# Side-chain replacements in a nanobody designed against YvoA

The target was the HTH-type transcriptional repressor YvoA.

Target sequence: MEWKLDDSRPIWPQLKEQLIIAIVAGRFQMGGSFPTVRELAEDAGVNRNTMQRALSELEHDGFVITNRTAGRTVTTDEGLVARMKEQIAMQNIEKFIREMEAIGYGADDIVKMIQERGVEKK

Starting nanobody, numbered sequentially along the chain: QWQLVESGGGLVQAGGSLRLSCTASGFTLDIYYNGWYRQTAGNEREWVAFIYLGGVTDYADSVKGRFTISRDNAKNTVYLQMNSLKPEDTAVYYCATDFPFGGSIESWGQGTPVTVSS

Computed backbone of the complex, before any changes:
Amino acid sequence: MEWKLDDSRPIWPQLKEQLIIAIVAGRFQMGGSFPTVRELAEDAGVNRNTMQRALSELEHDGFVITNRTAGRTVTTDEGLVARMKEQIAMQNIEKFIREMEAIGYGADDIVKMIQERGVEKK
Amino acid sequence: QWQLVESGGGLVQAGGSLRLSCTASGFTLDIYYNGWYRQTAGNEREWVAFIYLGGVTDYADSVKGRFTISRDNAKNTVYLQMNSLKPEDTAVYYCATDFPFGGSIESWGQGTPVTVSS
């Protein structure tokens, strides 16, 4: 994975979030094998305890399931994945709107610009 | 406009307590991570406490067991309860809002000074 980590803030939530994005984007097949704590920690260049915290929270939220003898597998809960996609989309929309407002566009202008872009692509 | 306003700082004796408040206006806190940072003169801001989506919290080692972060979504407010204060906790405390999912800290308050006397 290509990780983007900011050391000025807690690392484990960033790991969790980037793994969630990878799961909802389909980089890991639903119901399929998920990498081990060791593999992910080495790949991200982070402490194993930090990655373990991220994976514990990922499992708590239902995105992965730990098996006693086979490691972790990715969720098969399509509703969970769909709700998370929507949440990520809303956060991206909010960030986009905020950035546009910072350079002087209002909400109505932004909507019009998006609509006009869609027509031009047809 | 998007604003974070801190309050509740002041002067307190070692062993005392303070409760900091951070109220957001122009946006809602419940879709963001919210946190407290602190800064002493001549040093970089350091992370103190964070509250994430779903109410999961995390703390810097130096404040674990003494500080508690909480959020009241109805009041659009994040709190930092600081107990058993030490002179080392003397700093300007900043509220911050962080976008989840690849975001960076997007909003800071102006800060509220806390002084802990020995």

All structures and binding effects were predicted computationally, and none was measured.

## Round 1: I31K

Bearing I31K, the binder was predicted to bind far more strongly than the start, which had no reliable pose. In CDR1, K31 hydrogen-bonded to target Q91 through the backbone, a contact that alone does not explain a preference for lysine. This variant became the working design.

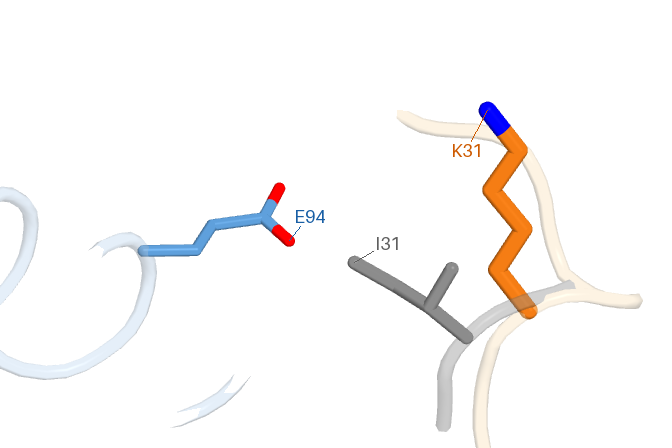
I31K beside target E94, with the old side chain gray, the new one orange and target residues blue. Throughout, dashed lines are the polar contacts of just the one model drawn; the text follows the consensus of the predictions, so the two can differ.

## Round 2: T57A + P100S

T57A + P100S was predicted to bind far more loosely than the working design and was dropped. T57 in CDR2 had made a backbone hydrogen bond to target R53, and P100 in CDR3 had rested against target Q91. The variant could not be placed reliably. Removing proline may have slackened CDR3, but either replacement could be responsible.

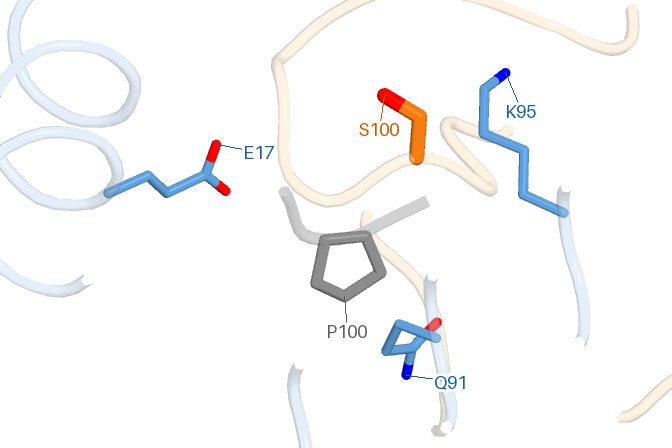
P100S laid onto the earlier design's pose, with target E17, Q91 and K95.

## Round 3: F50I

As a variant of the working design, F50I was modelled as an about equally effective binder. Either side chain at this CDR2 position lay against target P10, suggesting that the contact needed no aromatic ring. Binder F99 gained contact with target Q91, while binder Y37 lost its hydrogen bond to the target S8 backbone. F50 was retained.

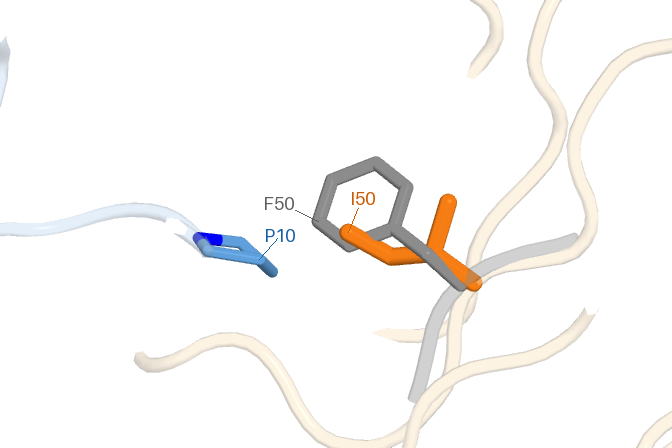
F50I beside target P10.

## Round 4: F101I

Against the target, the F101I variant was predicted to perform far worse than the working design and was set aside. F101 in CDR3 had nestled among target E17, I20, I21, M84 and I88, with a backbone hydrogen bond to E17. No dependable pose emerged with isoleucine, whose smaller, branched side chain may fit this largely hydrophobic patch poorly.

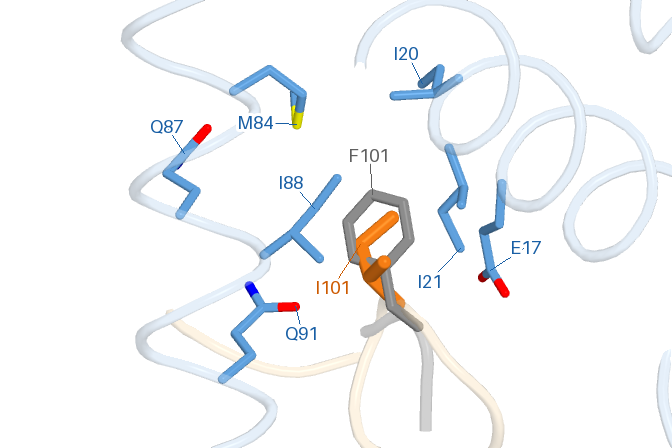
F101I with target E17, I20, I21, M84 and I88.

## Round 5: F101M

With F101M, the binder was expected to bind less strongly, so F101 stayed. Methionine still reached target E17, I20, I21 and I88, but lost M84 and the backbone hydrogen bond to E17. Binder Y37 also lost its bond to target S8. A flexible hydrophobic chain apparently stood in for the ring only partly.

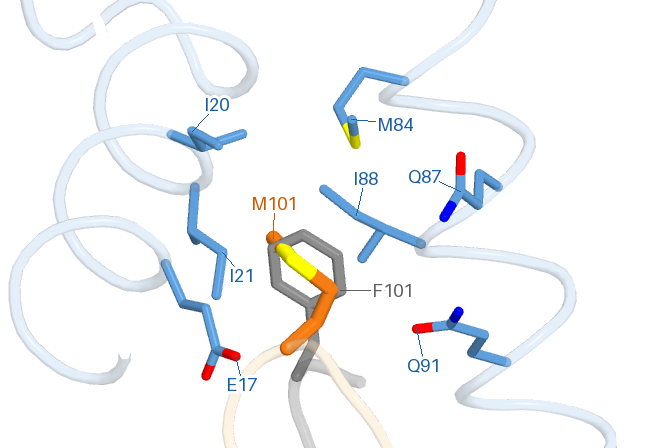
F101M with target E17, I20, I21, M84 and I88.

## Round 6: F50M + D98E

F50M + D98E was predicted to bind more tightly and became the working design. E98 in CDR3 preserved the salt bridge that D98 had made with target R9, whereas M50 gave up target P10 and found no lasting partner. Binder Y37 and W47 lost their contacts with target S8 and R9, respectively. The longer glutamate may reach R9 more comfortably, but the contacts neither explain the gain nor assign it to one replacement.

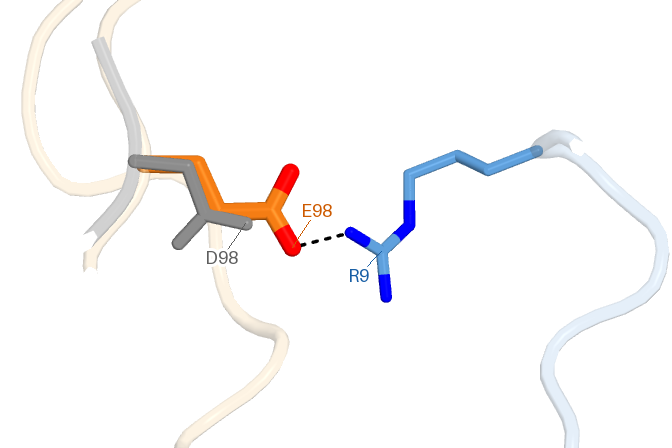
D98E beside target R9.

## Round 7: K31I + P100F

K31I + P100F was modelled as a far weaker binder than the working design and was discarded. Both original residues had contacted target Q91, and the variant lacked a credible pose. It undid the favorable replacement of round 1 and put a bulky ring in place of a rigid proline, so both changes may have contributed.

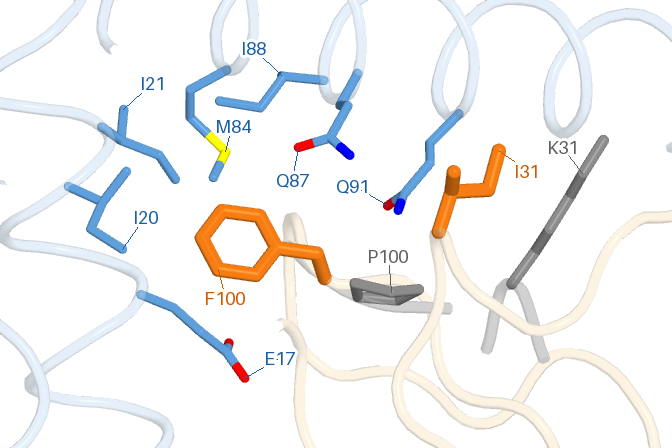
K31I + P100F with target residues including E17, Q87, I88 and Q91.

## Round 8: Y32F

The Y32F variant was predicted to perform about on par with the working design. Removing this CDR1 hydroxyl eliminated a hydrogen bond to target E94 and left the ring just grazing target Q91. The bond apparently contributed little, perhaps because water competes for it. Y32 was retained.

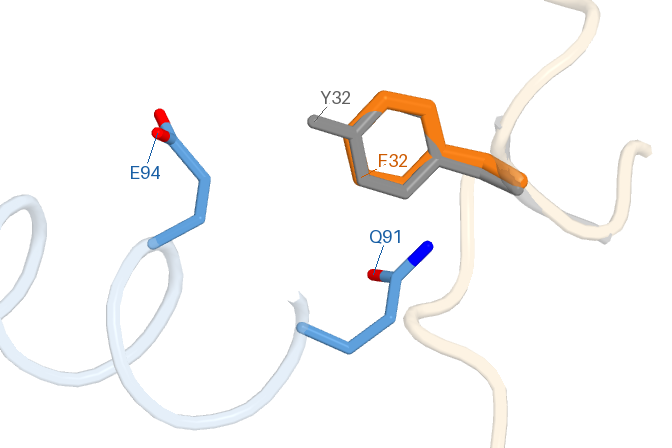
Y32F with target Q91 and E94.

## Round 9: V56K + P100F

Carrying V56K + P100F, the binder was computed to bind far less strongly, and neither replacement was kept. V56 in CDR2 had sat against target W12 and E57, and P100 against target Q91. Lysine could in principle pair with E57, but no reliable pose emerged to show this or to separate the two effects.

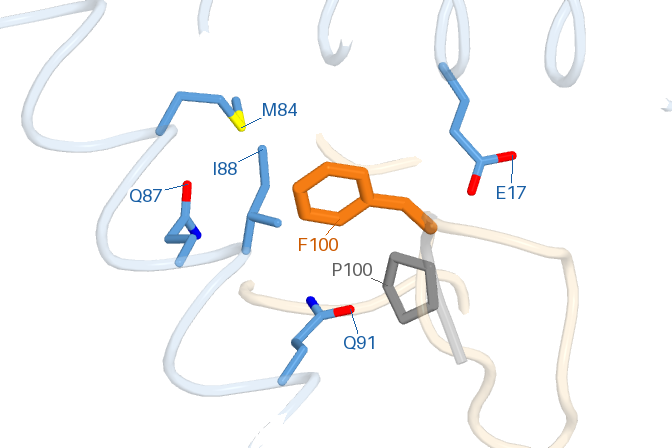
P100F with target E17, M84, Q87, I88 and Q91.

## Round 10: V56R + S104Y

Predicted binding was looser with V56R + S104Y, and the working design stood. R56 formed salt bridges with target E57 and D61 and both touched and hydrogen-bonded to target H60, but it left target W12 and approached the positive charge of target K16. In CDR3, Y104 leaned on target K95, which serine had only brushed, and binder F99 gained target R98. Repulsion and the loss of W12 may have outweighed the added contacts, although Y104 could also have carried a cost.

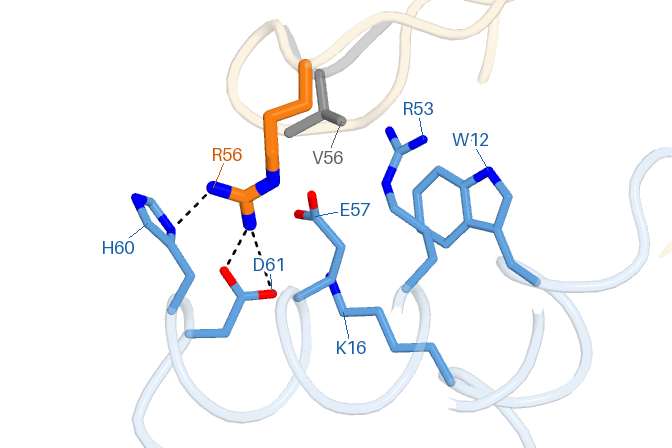
V56R with target W12, K16, R53, E57, H60 and D61.

## Round 11: F99N + P100M

As a variant of the working design, F99N + P100M was a far weaker predicted binder and was dropped. F99 in CDR3 had lain along Q91, E94 and K95 of a target helix, with binder P100 also against Q91. The variant could not be positioned with confidence, plausibly because a broad packing surface and a backbone restraint disappeared together.

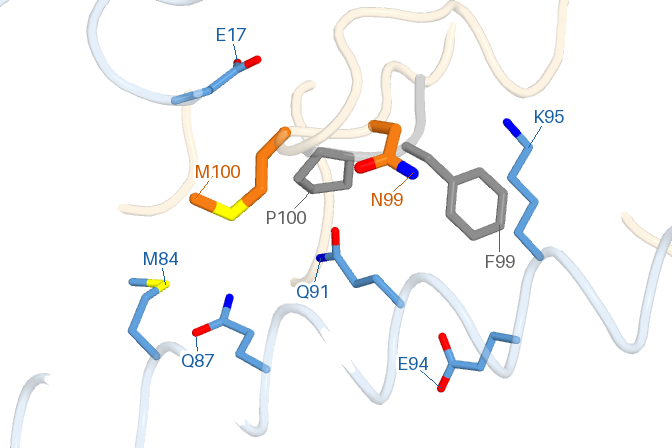
F99N + P100M with target residues including Q91, E94 and K95.

## Round 12: F101H

Against the target, F101H was expected to perform far worse than the working design and was not adopted. Histidine hydrogen-bonded to target E17 and touched E17, I88 and Q91, but no longer met I20, I21 or M84. Binder Y33 and F99 lost their packing against target E17 and E94, respectively. A smaller, polar ring seemed ill suited to this hydrophobic patch.

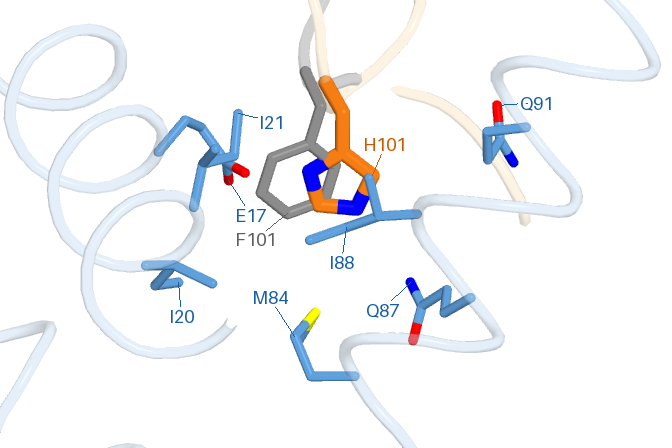
F101H with target E17, I20, I21, M84, I88 and Q91.

## Round 13: F101I

Bearing F101I, now alongside M50 and E98, the binder was again predicted to bind far less strongly, and F101 stayed. Isoleucine touched the same target residues as phenylalanine, but the backbone hydrogen bond moved from target E17 to Q91. Binder K31 and P100 lost Q91 and binder Y33 lost its packing against E17, although binder E106 gained a backbone hydrogen bond to target R98. The ring's shape may therefore help to seat the neighboring residues.

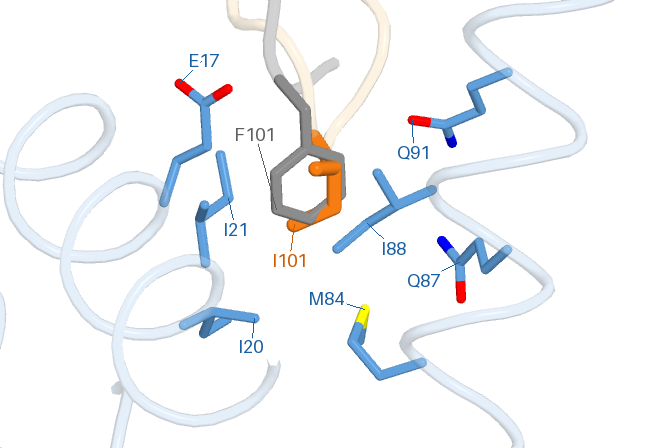
F101I with target E17, I20, I21, M84, I88 and Q91.

## Round 14: K31I + E106D

K31I + E106D was computed to bind more loosely than the working design and was set aside. I31 kept the backbone hydrogen bond to target Q91, but binder Y32 lost its bond to target E94. In CDR3, E106 had formed salt bridges with target K95 and R98; the shorter aspartate held only R98, which gained a hydrogen bond from binder S107. Round 1 suggested that losing lysine was the likelier cost.

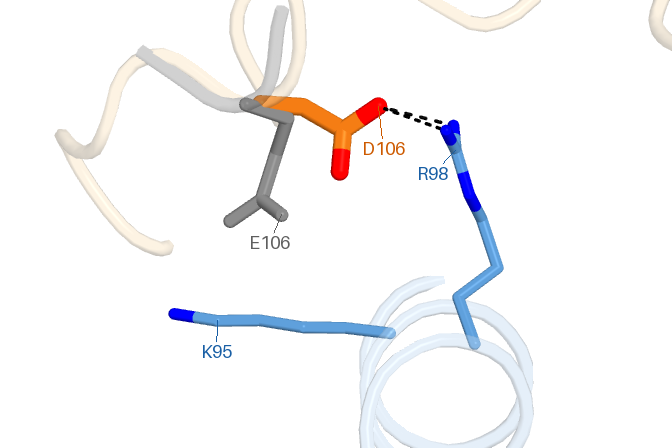
E106D with target K95 and R98.

## Round 15: G103S + E106D

G103S + E106D was modelled as a stronger binder and became the working design. In CDR3, G103 had scarcely reached target R9, whereas S103 made a backbone hydrogen bond to it, and binder I105 now settled against it too. D106 again kept only the salt bridge to target R98, which gained contacts from binder F99 and S107. Better enclosure of both arginines may explain the gain, although neither replacement was tested alone.

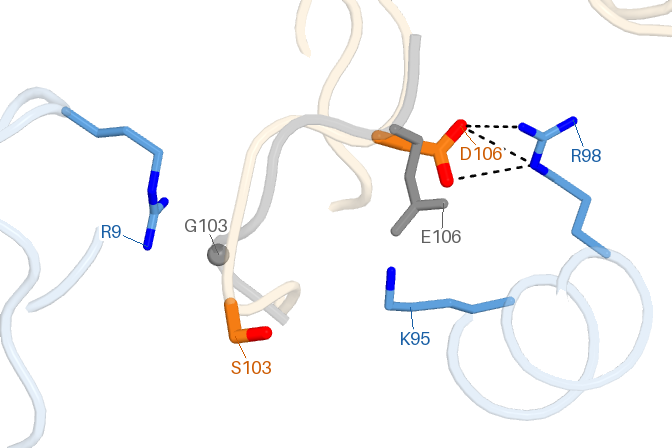
G103S + E106D with target R9, K95 and R98.

## Round 16: P100F + I105T

The P100F + I105T variant was predicted to perform far worse than the working design and was discarded. P100 had rested on target Q91 and I105 on target R9. Like every other variant lacking P100, this one had no trustworthy pose. That pattern implicated the proline, though the smaller, polar threonine may have added to the loss.

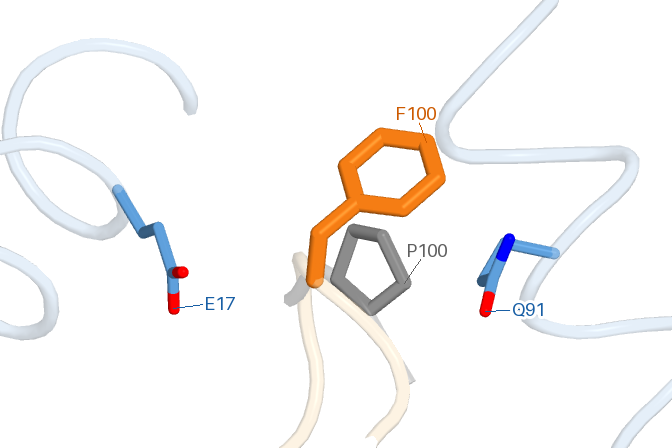
P100F with target E17 and Q91.

## Round 17: F99Y

With F99Y, the binder was expected to bind less strongly, so F99 was retained. Tyrosine still lay against target E94 and K95, but hydrogen-bonded to target R98 instead of packing against it. Binder S107 lost its bond to R98, and binder K31 its backbone bond to target Q91. Accommodating the hydroxyl may have disturbed these contacts.

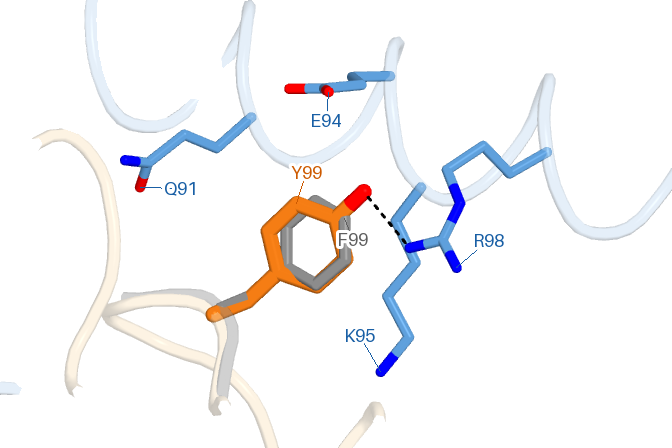
F99Y with target Q91, E94, K95 and R98.

## I31K + F50M + D98E + G103S + E106D

The best design combined these replacements and was predicted to bind far more strongly than the start, with moderate confidence in its modelled interface.

Final sequence: QWQLVESGGGLVQAGGSLRLSCTASGFTLDKYYNGWYRQTAGNEREWVAMIYLGGVTDYADSVKGRFTISRDNAKNTVYLQMNSLKPEDTAVYYCATEFPFGSSIDSWGQGTPVTVSS

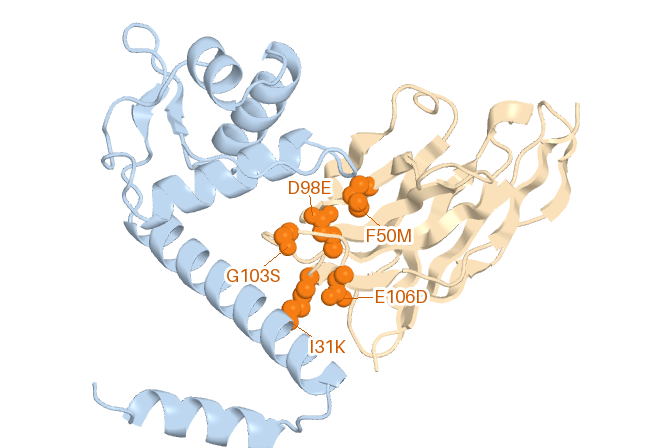
The whole final complex, with the target pale blue, the binder pale orange and side chains differing from the start as orange spheres.

The predictions favored an interface built around CDR3. F101 covered the helical patch of target I20, I21, M84 and I88, while F99 lay along target E94, K95 and R98. Proline between them appeared important, although it was only ever replaced alongside another residue.

Complementary charges surrounded this core. In the final model, binder K31 paired with target E94, which may explain its advantage over isoleucine. Binder E98, supported by S103 and I105, held target R9, and binder D106 with S107 held target R98. In CDR2, Y52, V56 and D58 met target W12, and D58 also paired with target R53.

Binder positions 32 and 50 tolerated the hydrophobic alternatives tried. The predictions argued against aliphatic or polar residues at 101, a hydroxyl at 99, isoleucine at 31 and, on paired evidence only, long positive side chains at 56. New polar contacts did not ensure stronger predicted binding when existing packing was lost.